# Antibody Fv mutants against a DUF6434 domain-containing protein

The target is a DUF6434 domain-containing protein from Pseudomonadota.

Target sequence: MAFDWHSDPLTRGTPVTPSYKNTQNVRRFMREQCGPTFKFNRPFMAWILNGVPKTMGDVVDEWQRREVTLP

Starting Fv, numbered sequentially along each chain: VH: QVQLQQSRAELARPGASVKMSCKASGYIFAGSNLQWVKQRPGQALEWIGYIYPVNGKTKNNQKFKDKATLTADKSSSTAYMQLSSLTSDDSAVYYCAREYSSRMYWGQGTTLTVSS VL: DIVLTQSPAILSVTPGDSVSLSCRASQSVRYDLHWYQQRSHESPRLLITYMKLRASGIPSRFSGNGSGTDFTLNINSVETEDFGMYFCQQSGYTPWTFGGGTKLEIK

The predicted pose of the binder on its target:
Amino acid sequence: MAFDWHSDPLTRGTPVTPSYKNTQNVRRFMREQCGPTFKFNRPFMAWILNGVPKTMGDVVDEWQRREVTLP
Amino acid sequence: QVQLQQSRAELARPGASVKMSCKASGYIFAGSNLQWVKQRPGQALEWIGYIYPVNGKTKNNQKFKDKATLTADKSSSTAYMQLSSLTSDDSAVYYCAREYSSRMYWGQGTTLTVSS
Amino acid sequence: DIVLTQSPAILSVTPGDSVSLSCRASQSVRYDLHWYQQRSHESPRLLITYMKLRASGIPSRFSGNGSGTDFTLNINSVETEDFGMYFCQQSGYTPWTFGGGTKLEIK
């Protein structure tokens, strides 16, 4: 069965595939990993689908890196 | 390049406390979780917990909640682990480690010996 | 806590042999299974992350596969530098847990 981005459990190992969708399930995961102030933005969403991140763990790690390097 | 330099070996008596360090270089320390892991001789590794240095948030293995206290000093890029109420079971090598972008970077380990 | 059971405990082989090491999880960890090598008196060295992704600098003779609960590390044509301990680790759930290891030793 295809992975359901709306309801399937997410972990750091969840592959980022072309089927990725920016769902409430994903937002919940990101808040759990990165804290309650996590909020998607357009540049970050575009980056998720640009072929660089391989797993949701890569996504979490990049958000955390950006969080401390943004002006 | 990423490096995690751990403090020197410790010798302690039962009931005492020790505080060991893990100094990071080659990456932005504040923006990455730092893990702590215990390995007793001939035994499997055990995860102690992590700290996120930007805000000091920690997550600890429940097994170690009353044993290990994790802190960080962003200005020196150094994480600390304090072990309290030491017993011989605390004799082990302790590692700090950082996961980033599907890579894992390990310190060289700090050996703690607890003897009466 | 998720228990990782490794088998066999000891593998005795000759250089050039190909081997498979098993790790079984007590419940699904999905893709979040990693393989490490540890030589005596050294820090762990990551070989395979997230089930099948080879870590940077790891020779292609190492590969991983599996499904949520059953995972395999393959070493194709063992070299003398490969002898030592191998253990699996899961990161899908806290606490992270580690397998008891498989010792790869020369026959």
């Amino acid at each position: 069965m295809a992975f359901d981005w709306h309801s399937d459990p997410l972990t750091r190992g969840t592959p980022v595939t072309p089927s990725y969708k920016n769902t409430q399930n994903v937002r919940r995961f990101m808040r759990e990993q990165c804290g309650p102030t996590f909020k998607f933005n357009r540049p970050f969403m575009a980056w998720i689908l640009n072929g660089v991140p391989k797993t949701m763990g890569d996504v979490v790690d990049e958000w955390q890196r950006r969080e401390v390097t943004l002006p | 390049q990423v490096q995690l330099q751990q403090s020197r070996a410790e010798l302690a008596r039962p009931g005492a406390s020790v505080k060991m360090s893990c100094k990071a270089s080659g990456y932005i320390f504040a923006g990455s979780n730092l893990q702590w892991v215990k390995q007793r001789p001939g035994q499997a590794l055990e995860w102690i917990g992590y700290i996120y240095p930007v805000n000091g948030k920690t997550k600890n293995n429940q097994k170690f909640k009353d044993k290990a206290t994790l802190t960080a000093d962003k200005s020196s890029s150094t994480a600390y682990m304090q072990l309290s109420s030491l017993t011989s079971d605390d004799s082990a090598v302790y590692y700090c480690a950082r996961e980033y972008s599907s890579r894992m970077y390990w310190g060289q380990g700090t050996t703690l010996t607890v003897s009466s | 806590d998720i228990v990782l059971t490794q088998s066999p405990a000891i593998l005795s082989v000759t250089p050039g042999d190909s081997v498979s090491l098993s790790c079984r999880a007590s419940q699904s960890v999905r893709y979040d299974l990693h393989w490490y090598q540890q030589r005596s008196h050294e820090s762990p060295r990551l070989l395979i992350t997230y089930m099948k992704l080879r870590a940077s600098g790891i020779p292609s003779r190492f590969s991983g596969n599996g499904s949520g609960t059953d995972f395999t590390l393959n070493i194709n044509s063992v070299e003398t530098e490969d002898f030592g301990m191998y253990f699996c680790q899961q990161s899908g759930y806290t606490p992270w847990t580690f397998g008891g290891g498989t010792k790869l030793e020369i026959k």

All structures and binding effects are predictions from modelled interfaces, not measurements.

## 1. Heavy position 52

Heavy Tyr52→Arg is computed to be strongly favorable and replaces the starting design as the reference. In CDR-H2, the tyrosine packs against target Gln64 and hydrogen-bonds to Glu67, whereas the arginine bonds to the backbone of target Gln33. This exchange alone does not explain so large a gain. A positive charge may suit the acidic surroundings, although no salt bridge forms.

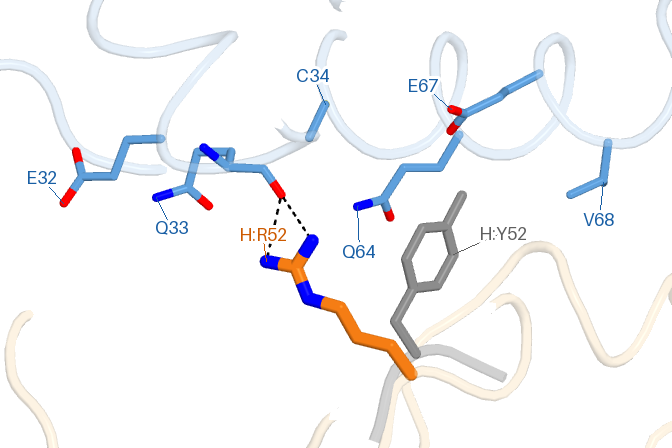
Heavy Tyr52→Arg near target Glu32, Gln33, Gln64 and Glu67, with the old side chain gray, the new one orange and target residues blue. The close-ups each come from a single predicted structure, whose polar contacts are dashed; the text goes by what most predictions agree on, which may be fewer bonds.

## 2. Heavy positions 31 and 102

Heavy Gly31→Thr + Ser102→Lys is expected to hurt severely and is dropped. In the reference, heavy Gly31 in CDR-H1 grazes target Gln64, Arg65 and Val68, while heavy Ser102 in CDR-H3 hydrogen-bonds to target Asp58 through both backbone and side chain. The mutant has no reliable modelled pose, and either mutation could be responsible.

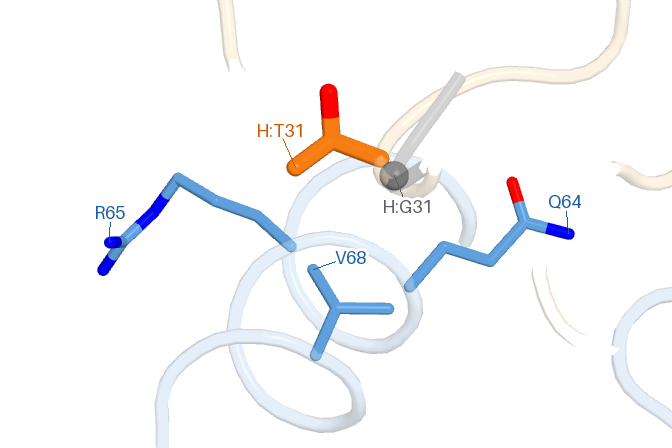
Heavy Gly31→Thr beside target Gln64, Arg65 and Val68.

## 3. Heavy positions 52 and 54

Heavy Arg52→Tyr + Val54→Phe is computed to be favorable, and both mutations enter the reference. Heavy Tyr52 gives up the arginine's bond to target Gln33 but packs against and hydrogen-bonds to both Gln64 (at its backbone) and Glu67. Heavy Phe54 covers target Glu67 as well as Val68, which the valine already touched. Two further hydrogen bonds appear: heavy Gly31 to target Arg65, backbone to backbone, and heavy Asn33 to target Gln64.

Because position 52 has reverted, Phe54 is the only difference from the starting design and accounts for the predicted gain over it. The broader ring probably seats the neighboring loops better against this helix.

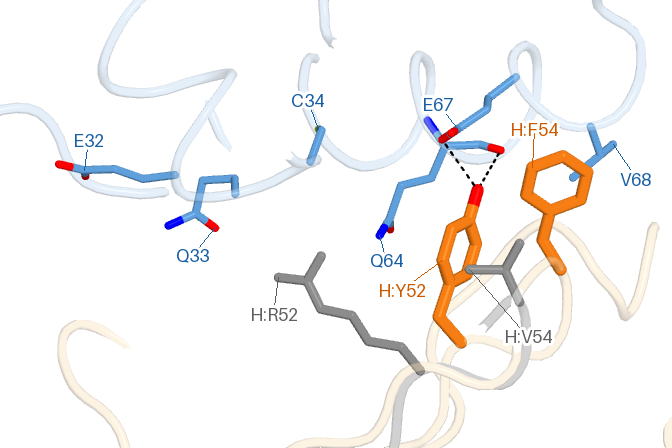
Heavy Arg52→Tyr + Val54→Phe with target Gln33, Gln64, Glu67 and Val68.

## 4. Heavy position 99 and light position 32

Heavy Glu99→Asn + light Asp32→Gln is computed to be highly unfavorable, so the reference stands. Heavy Glu99 forms a salt bridge with target Arg12, despite lying near the like-charged Asp61. Light Asp32 in CDR-L1 hydrogen-bonds to target Thr11 and the backbone of Arg12 and Gly13. The mutant cannot be placed with confidence. Neutralizing both acids plausibly loosens the hold on this target loop, but their separate shares are unknown.

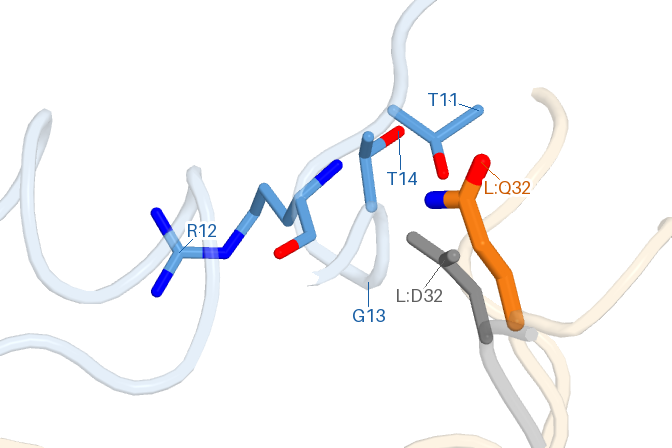
Light Asp32→Gln laid onto the reference pose, beside target Thr11, Arg12 and Gly13.

## 5. Heavy position 32

Heavy Ser32→Gly is expected to hurt and is not kept. The serine makes no persistent target contact, and the glycine only brushes target Gln64, so contacts do not explain the result. Glycine may make CDR-H1 more flexible and costlier to order on binding.

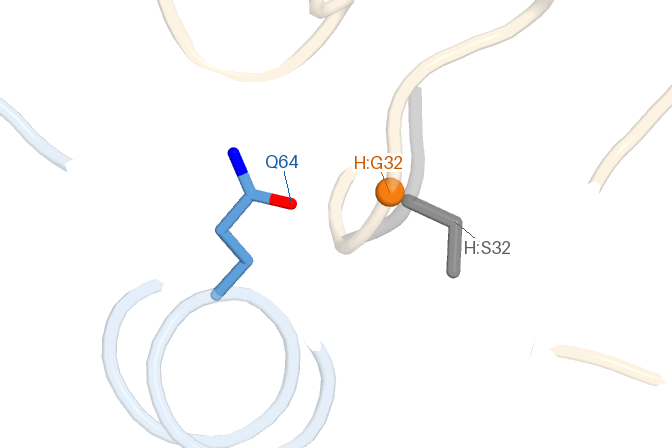
Heavy Ser32→Gly near target Gln64.

## 6. Heavy position 28

Heavy Ile28→Val is computed to be essentially neutral, and the reference retains isoleucine. Marginal contact with target Arg65 and Val68 shrinks to Val68 alone. At this edge of CDR-H1, one methyl group appears to matter little.

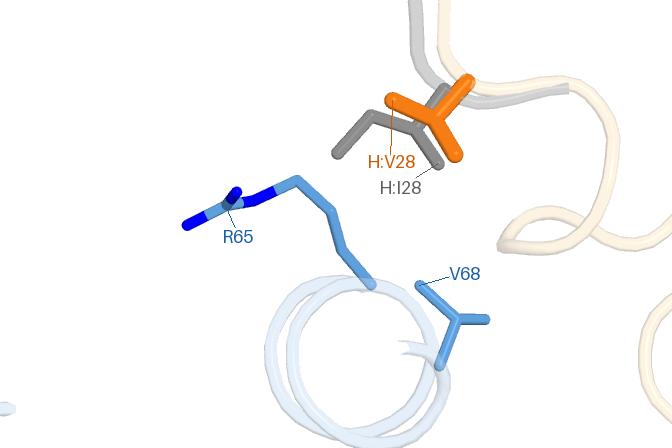
Heavy Ile28→Val near target Arg65 and Val68.

## 7. Heavy position 100 and light position 50

Heavy Tyr100→Thr + light Tyr50→Gln is expected to hurt greatly and is set aside. Heavy Tyr100 packs against target Asp61 and Arg65 and hydrogen-bonds to Glu62, while threonine scarcely reaches Asp61. Light Tyr50 in CDR-L2 bonds to target Arg12 and lies against Arg12, Gly13 and Thr55, while glutamine only skims Gly13.

The pose shifts, and heavy Ser101 gains a bond to target Asp58. However, heavy Gly31, Tyr52 and Ser102 lose backbone-involving bonds to target Arg65, Gln64 and Asp58, respectively. The two rings together probably help fix the binder's orientation.

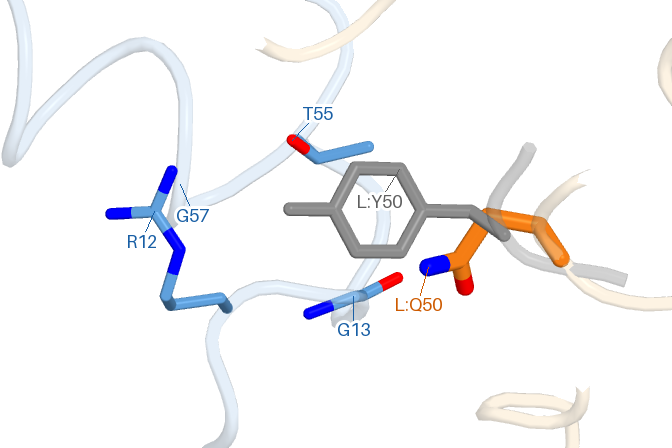
Light Tyr50→Gln with target Arg12, Gly13 and Thr55.

## 8. Heavy position 30 and light position 31

Heavy Ala30→Pro + light Tyr31→Val is computed to be unfavorable, and neither mutation is kept. Heavy position 30 touches target Val68 only lightly with either residue. Light Tyr31 spans target Gly13 and Pro15, but valine reaches only Gly13, and light Arg30 also loses target Pro9. Aromatic rings pack well against proline, so the lost ring is a plausible cause, though the new proline could also strain CDR-H1.

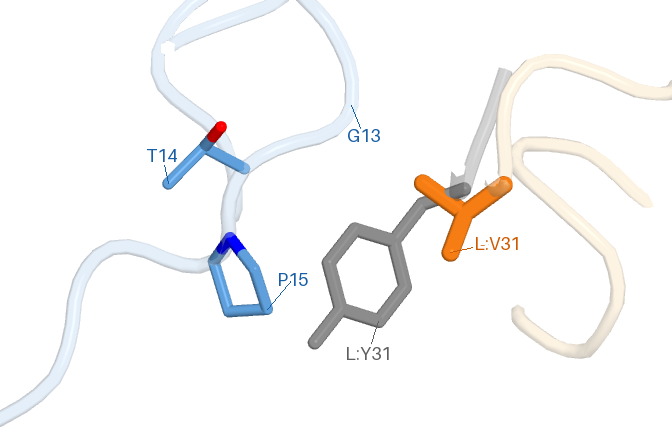
Light Tyr31→Val beside target Gly13, Thr14 and Pro15.

## 9. Heavy position 31

With heavy Gly31→Arg, the computed effect is strongly unfavorable, and glycine stays. The arginine packs against target Glu67, but the backbone bond to Arg65 disappears. Heavy Asn33 and Tyr52 lose their bonds to target Gln64, and heavy Phe54 leaves Glu67. A side chain here seems to prevent the close approach these contacts need.

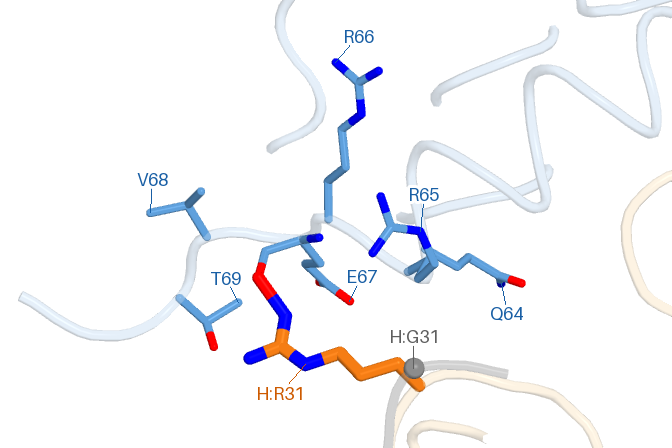
Heavy Gly31→Arg among target Gln64, Arg65, Glu67 and Val68.

## 10. Heavy positions 54 and 102

Heavy Phe54→Ile + Ser102→Lys is expected to hurt badly, leaving the reference unchanged. The mutations replace the ring over target Glu67 and Val68 and the serine bonded to target Asp58, and no dependable pose emerges. Both mutants containing heavy Lys102 behave this way, which casts suspicion on it, but each carries a second mutation.

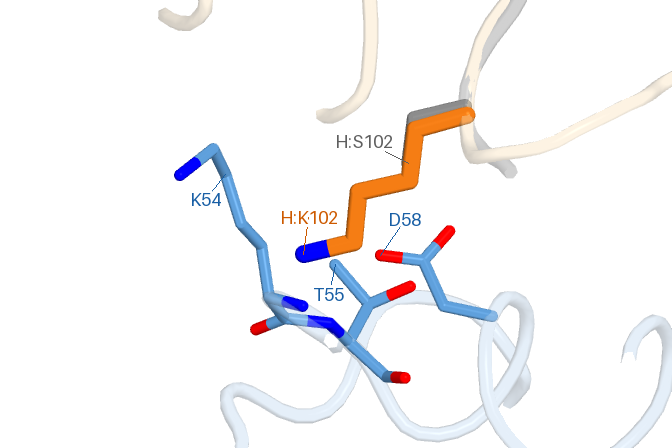
Heavy Ser102→Lys laid onto the reference pose, beside target Lys54, Thr55 and Asp58.

## 11. Heavy position 31 and light position 96

Heavy Gly31→Val + light Trp96→Tyr is computed to be very unfavorable and is discarded. Heavy Val31 packs against target Arg65 and Val68, and heavy Ala30 gains packing on Val68. In exchange, the backbone bond to Arg65 goes, along with the bonds from heavy Asn33 and Tyr52 to target Gln64 and the packing of heavy Tyr100 on Arg65.

Light position 96 in CDR-L3 has no stable target contact with either ring. The resemblance to heavy Gly31→Arg points to crowding at position 31, though an indirect light-chain effect remains possible.

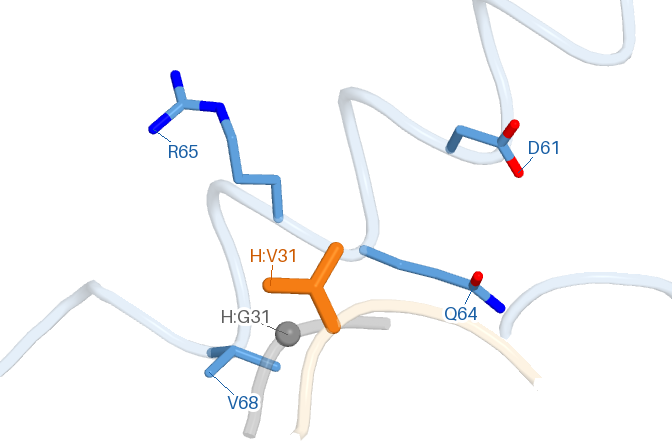
Heavy Gly31→Val with target Asp61, Gln64, Arg65 and Val68.

## 12. Heavy position 54

Heavy Phe54→Tyr is expected to make little difference, and the reference keeps phenylalanine. Both residues pack against target Glu67 and Val68, and the hydroxyl adds no hydrogen bond. The ring appears to be the useful feature.

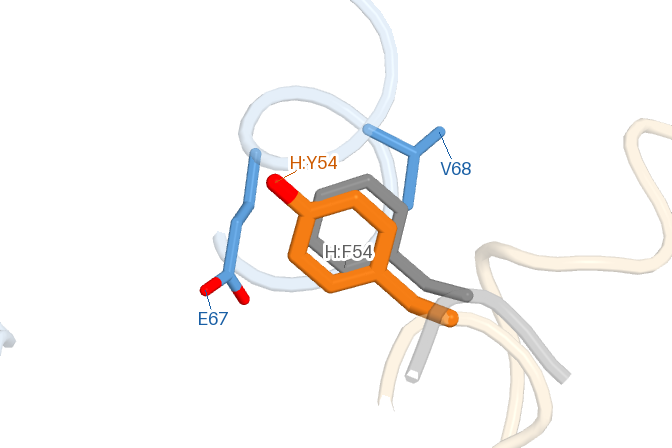
Heavy Phe54→Tyr against target Glu67 and Val68.

## 13. Heavy position 52

Heavy Tyr52→Phe is computed to be sharply unfavorable and is not adopted. The ring still touches target Gln64, but its bonds to the Gln64 backbone and to Glu67 vanish, as does its packing on Glu67. Heavy Gly31 and Asn33 lose their hydrogen bonds, and heavy Phe54 loses target Glu67. The hydroxyl therefore seems to anchor a wider network. A need for a hydrogen-bonding tip also fits the earlier arginine result.

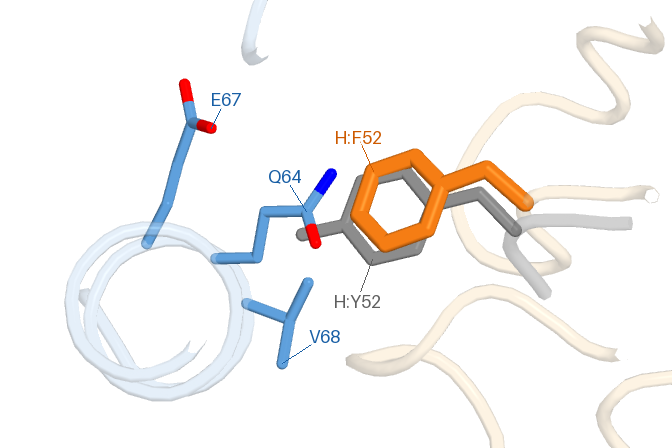
Heavy Tyr52→Phe beside target Gln64, Glu67 and Val68.

## 14. Heavy position 100 and light position 30

Heavy Tyr100→Arg + light Arg30→Glu is expected to hurt substantially, and the reference holds. Heavy Tyr100 contacts target Asp61, Glu62 and Arg65, and light Arg30 rests on target Pro9. The mutant yields no trustworthy pose. Arginine could pair with the two acids but might also repel target Arg65, and its effect cannot be separated from the light-chain charge reversal.

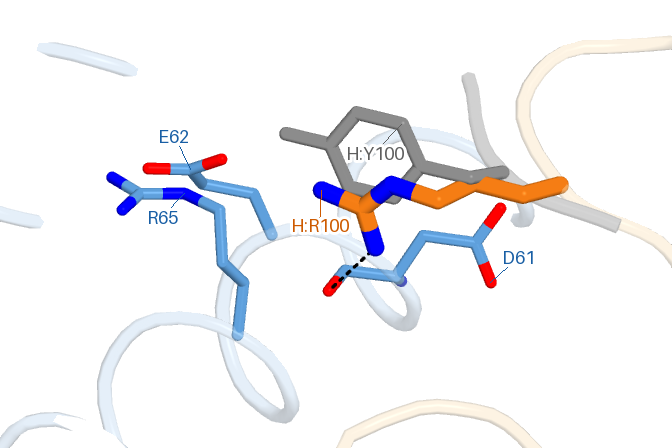
Heavy Tyr100→Arg near target Asp61, Glu62 and Arg65.

## 15. Heavy position 102

Heavy Ser102→Arg is expected to help and becomes the reference. The serine's hydrogen bonds to target Asp58 give way to a salt bridge, with packing against Asp58 and Lys54. Light Tyr50 loses its contact with target Thr55.

Length and positive charge are evidently tolerated here, so neither alone explains the lysine mutants. Arginine's flat guanidinium group may pair better with the carboxylate, or those mutants may have suffered from their accompanying mutations.

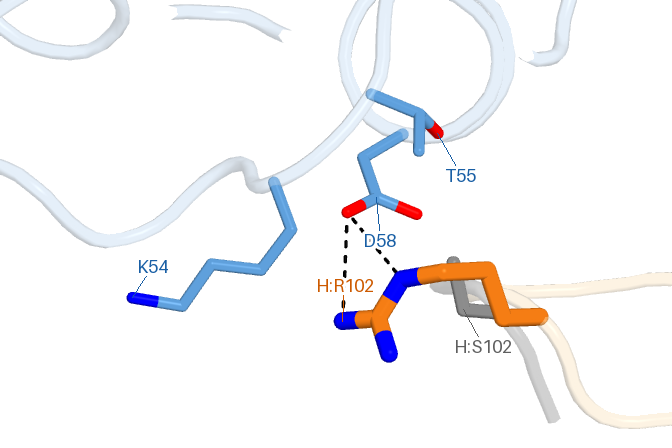
Heavy Ser102→Arg with target Lys54, Thr55 and Asp58.

## 16. Heavy position 101 and light position 30

Heavy Ser101→Tyr + light Arg30→Leu is computed to be favorable, and the reference takes both mutations. Heavy Tyr101 preserves the serine's backbone bond to target Asp61, adds a bond to Glu62, and packs against Trp47, Asp58, Asp61 and Glu62. Light Leu30 stays on target Pro9 but lacks the bond that arginine makes to its backbone in the preceding reference. Light Asp32 gains packing on target Thr11.

The tyrosine plausibly fills space the serine left empty, although neither mutation is tested alone.

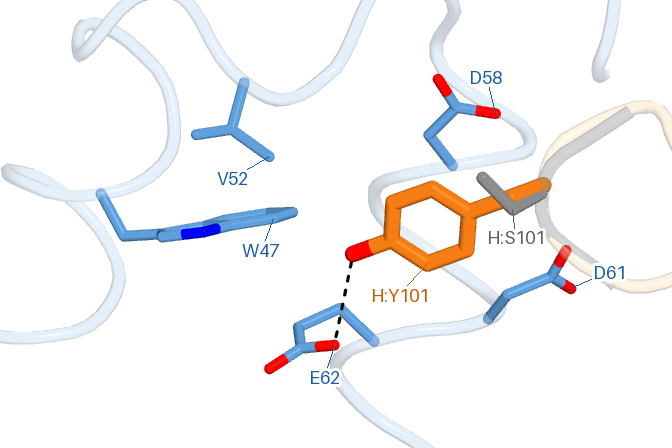
Heavy Ser101→Tyr among target Trp47, Asp58, Asp61 and Glu62.

## 17. Heavy positions 100 and 101

For heavy Tyr100→Pro + Tyr101→Ile, the computed effect is heavily unfavorable, and both tyrosines stay. Heavy Pro100 still packs against target Asp61, but heavy Ile101 retains none of the tyrosine's contacts. Heavy Arg102 loses target Lys54, light Leu30 loses Pro9, and light Asp32 loses its packing on Thr11. Heavy Tyr52 gains packing on target Glu67, while heavy Glu99 comes close to the like-charged Asp61. Both the missing ring at 101 and a proline-distorted CDR-H3 could contribute.

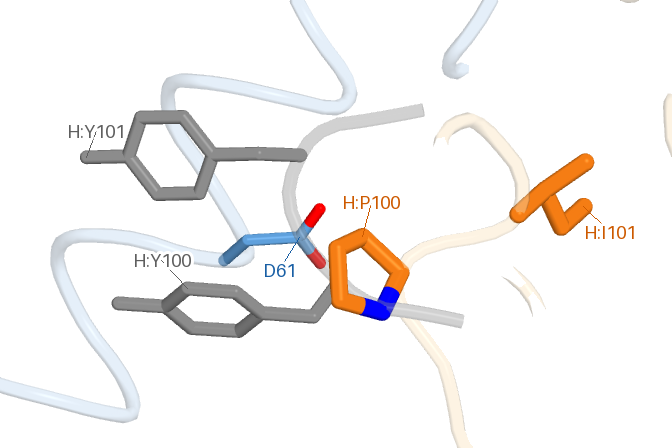
Heavy Tyr100→Pro + Tyr101→Ile near target Asp61, with the reference binder laid onto the mutant pose.

## The best design

Mutant 16 is the best overall, with a confidently modelled interface and predicted binding far better than that of the starting design. It carries heavy Val54→Phe + Ser101→Tyr + Ser102→Arg + light Arg30→Leu.

Final sequence: VH: QVQLQQSRAELARPGASVKMSCKASGYIFAGSNLQWVKQRPGQALEWIGYIYPFNGKTKNNQKFKDKATLTADKSSSTAYMQLSSLTSDDSAVYYCAREYYRRMYWGQGTTLTVSS VL: DIVLTQSPAILSVTPGDSVSLSCRASQSVLYDLHWYQQRSHESPRLLITYMKLRASGIPSRFSGNGSGTDFTLNINSVETEDFGMYFCQQSGYTPWTFGGGTKLEIK

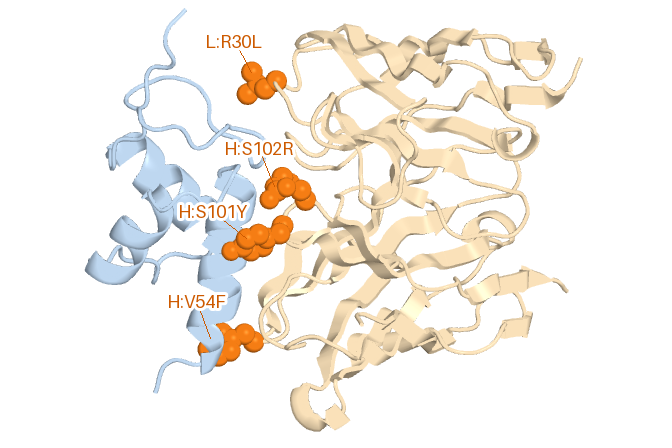
The whole final complex, with the target pale blue, the binder pale orange and side chains that differ from the start as orange spheres.

## What the predictions favor

At the target helix bearing Gln64, Arg65, Glu67 and Val68, the predictions favor a close approach by the heavy chain. Heavy 31 is best left as glycine, heavy 52 needs a hydrogen-bonding tip, and heavy 54 prefers an aromatic ring, either Phe or Tyr. Heavy Asn33 completes the network.

The acidic patch of target Asp58, Asp61 and Glu62 favors heavy Arg102 for a salt bridge, alongside heavy Tyr100 and Tyr101, the latter also reaching target Trp47. The target loop from Pro9 to Pro15 is held by the acids heavy Glu99 and light Asp32, the rings of light Tyr31 and Tyr50, and light Leu30. Support for these two tyrosine pairs, the acids and the leucine comes only from double mutants.

The predictions argue against adding a side chain at heavy 31, removing the hydroxyl at heavy 52, placing glycine at heavy 32, neutralizing both acids, or replacing the contacting tyrosines with non-aromatic residues. Lysine at heavy 102 remains suspect. Added packing is not expected to help when it displaces the hydrogen bonds to target Gln64 and Arg65.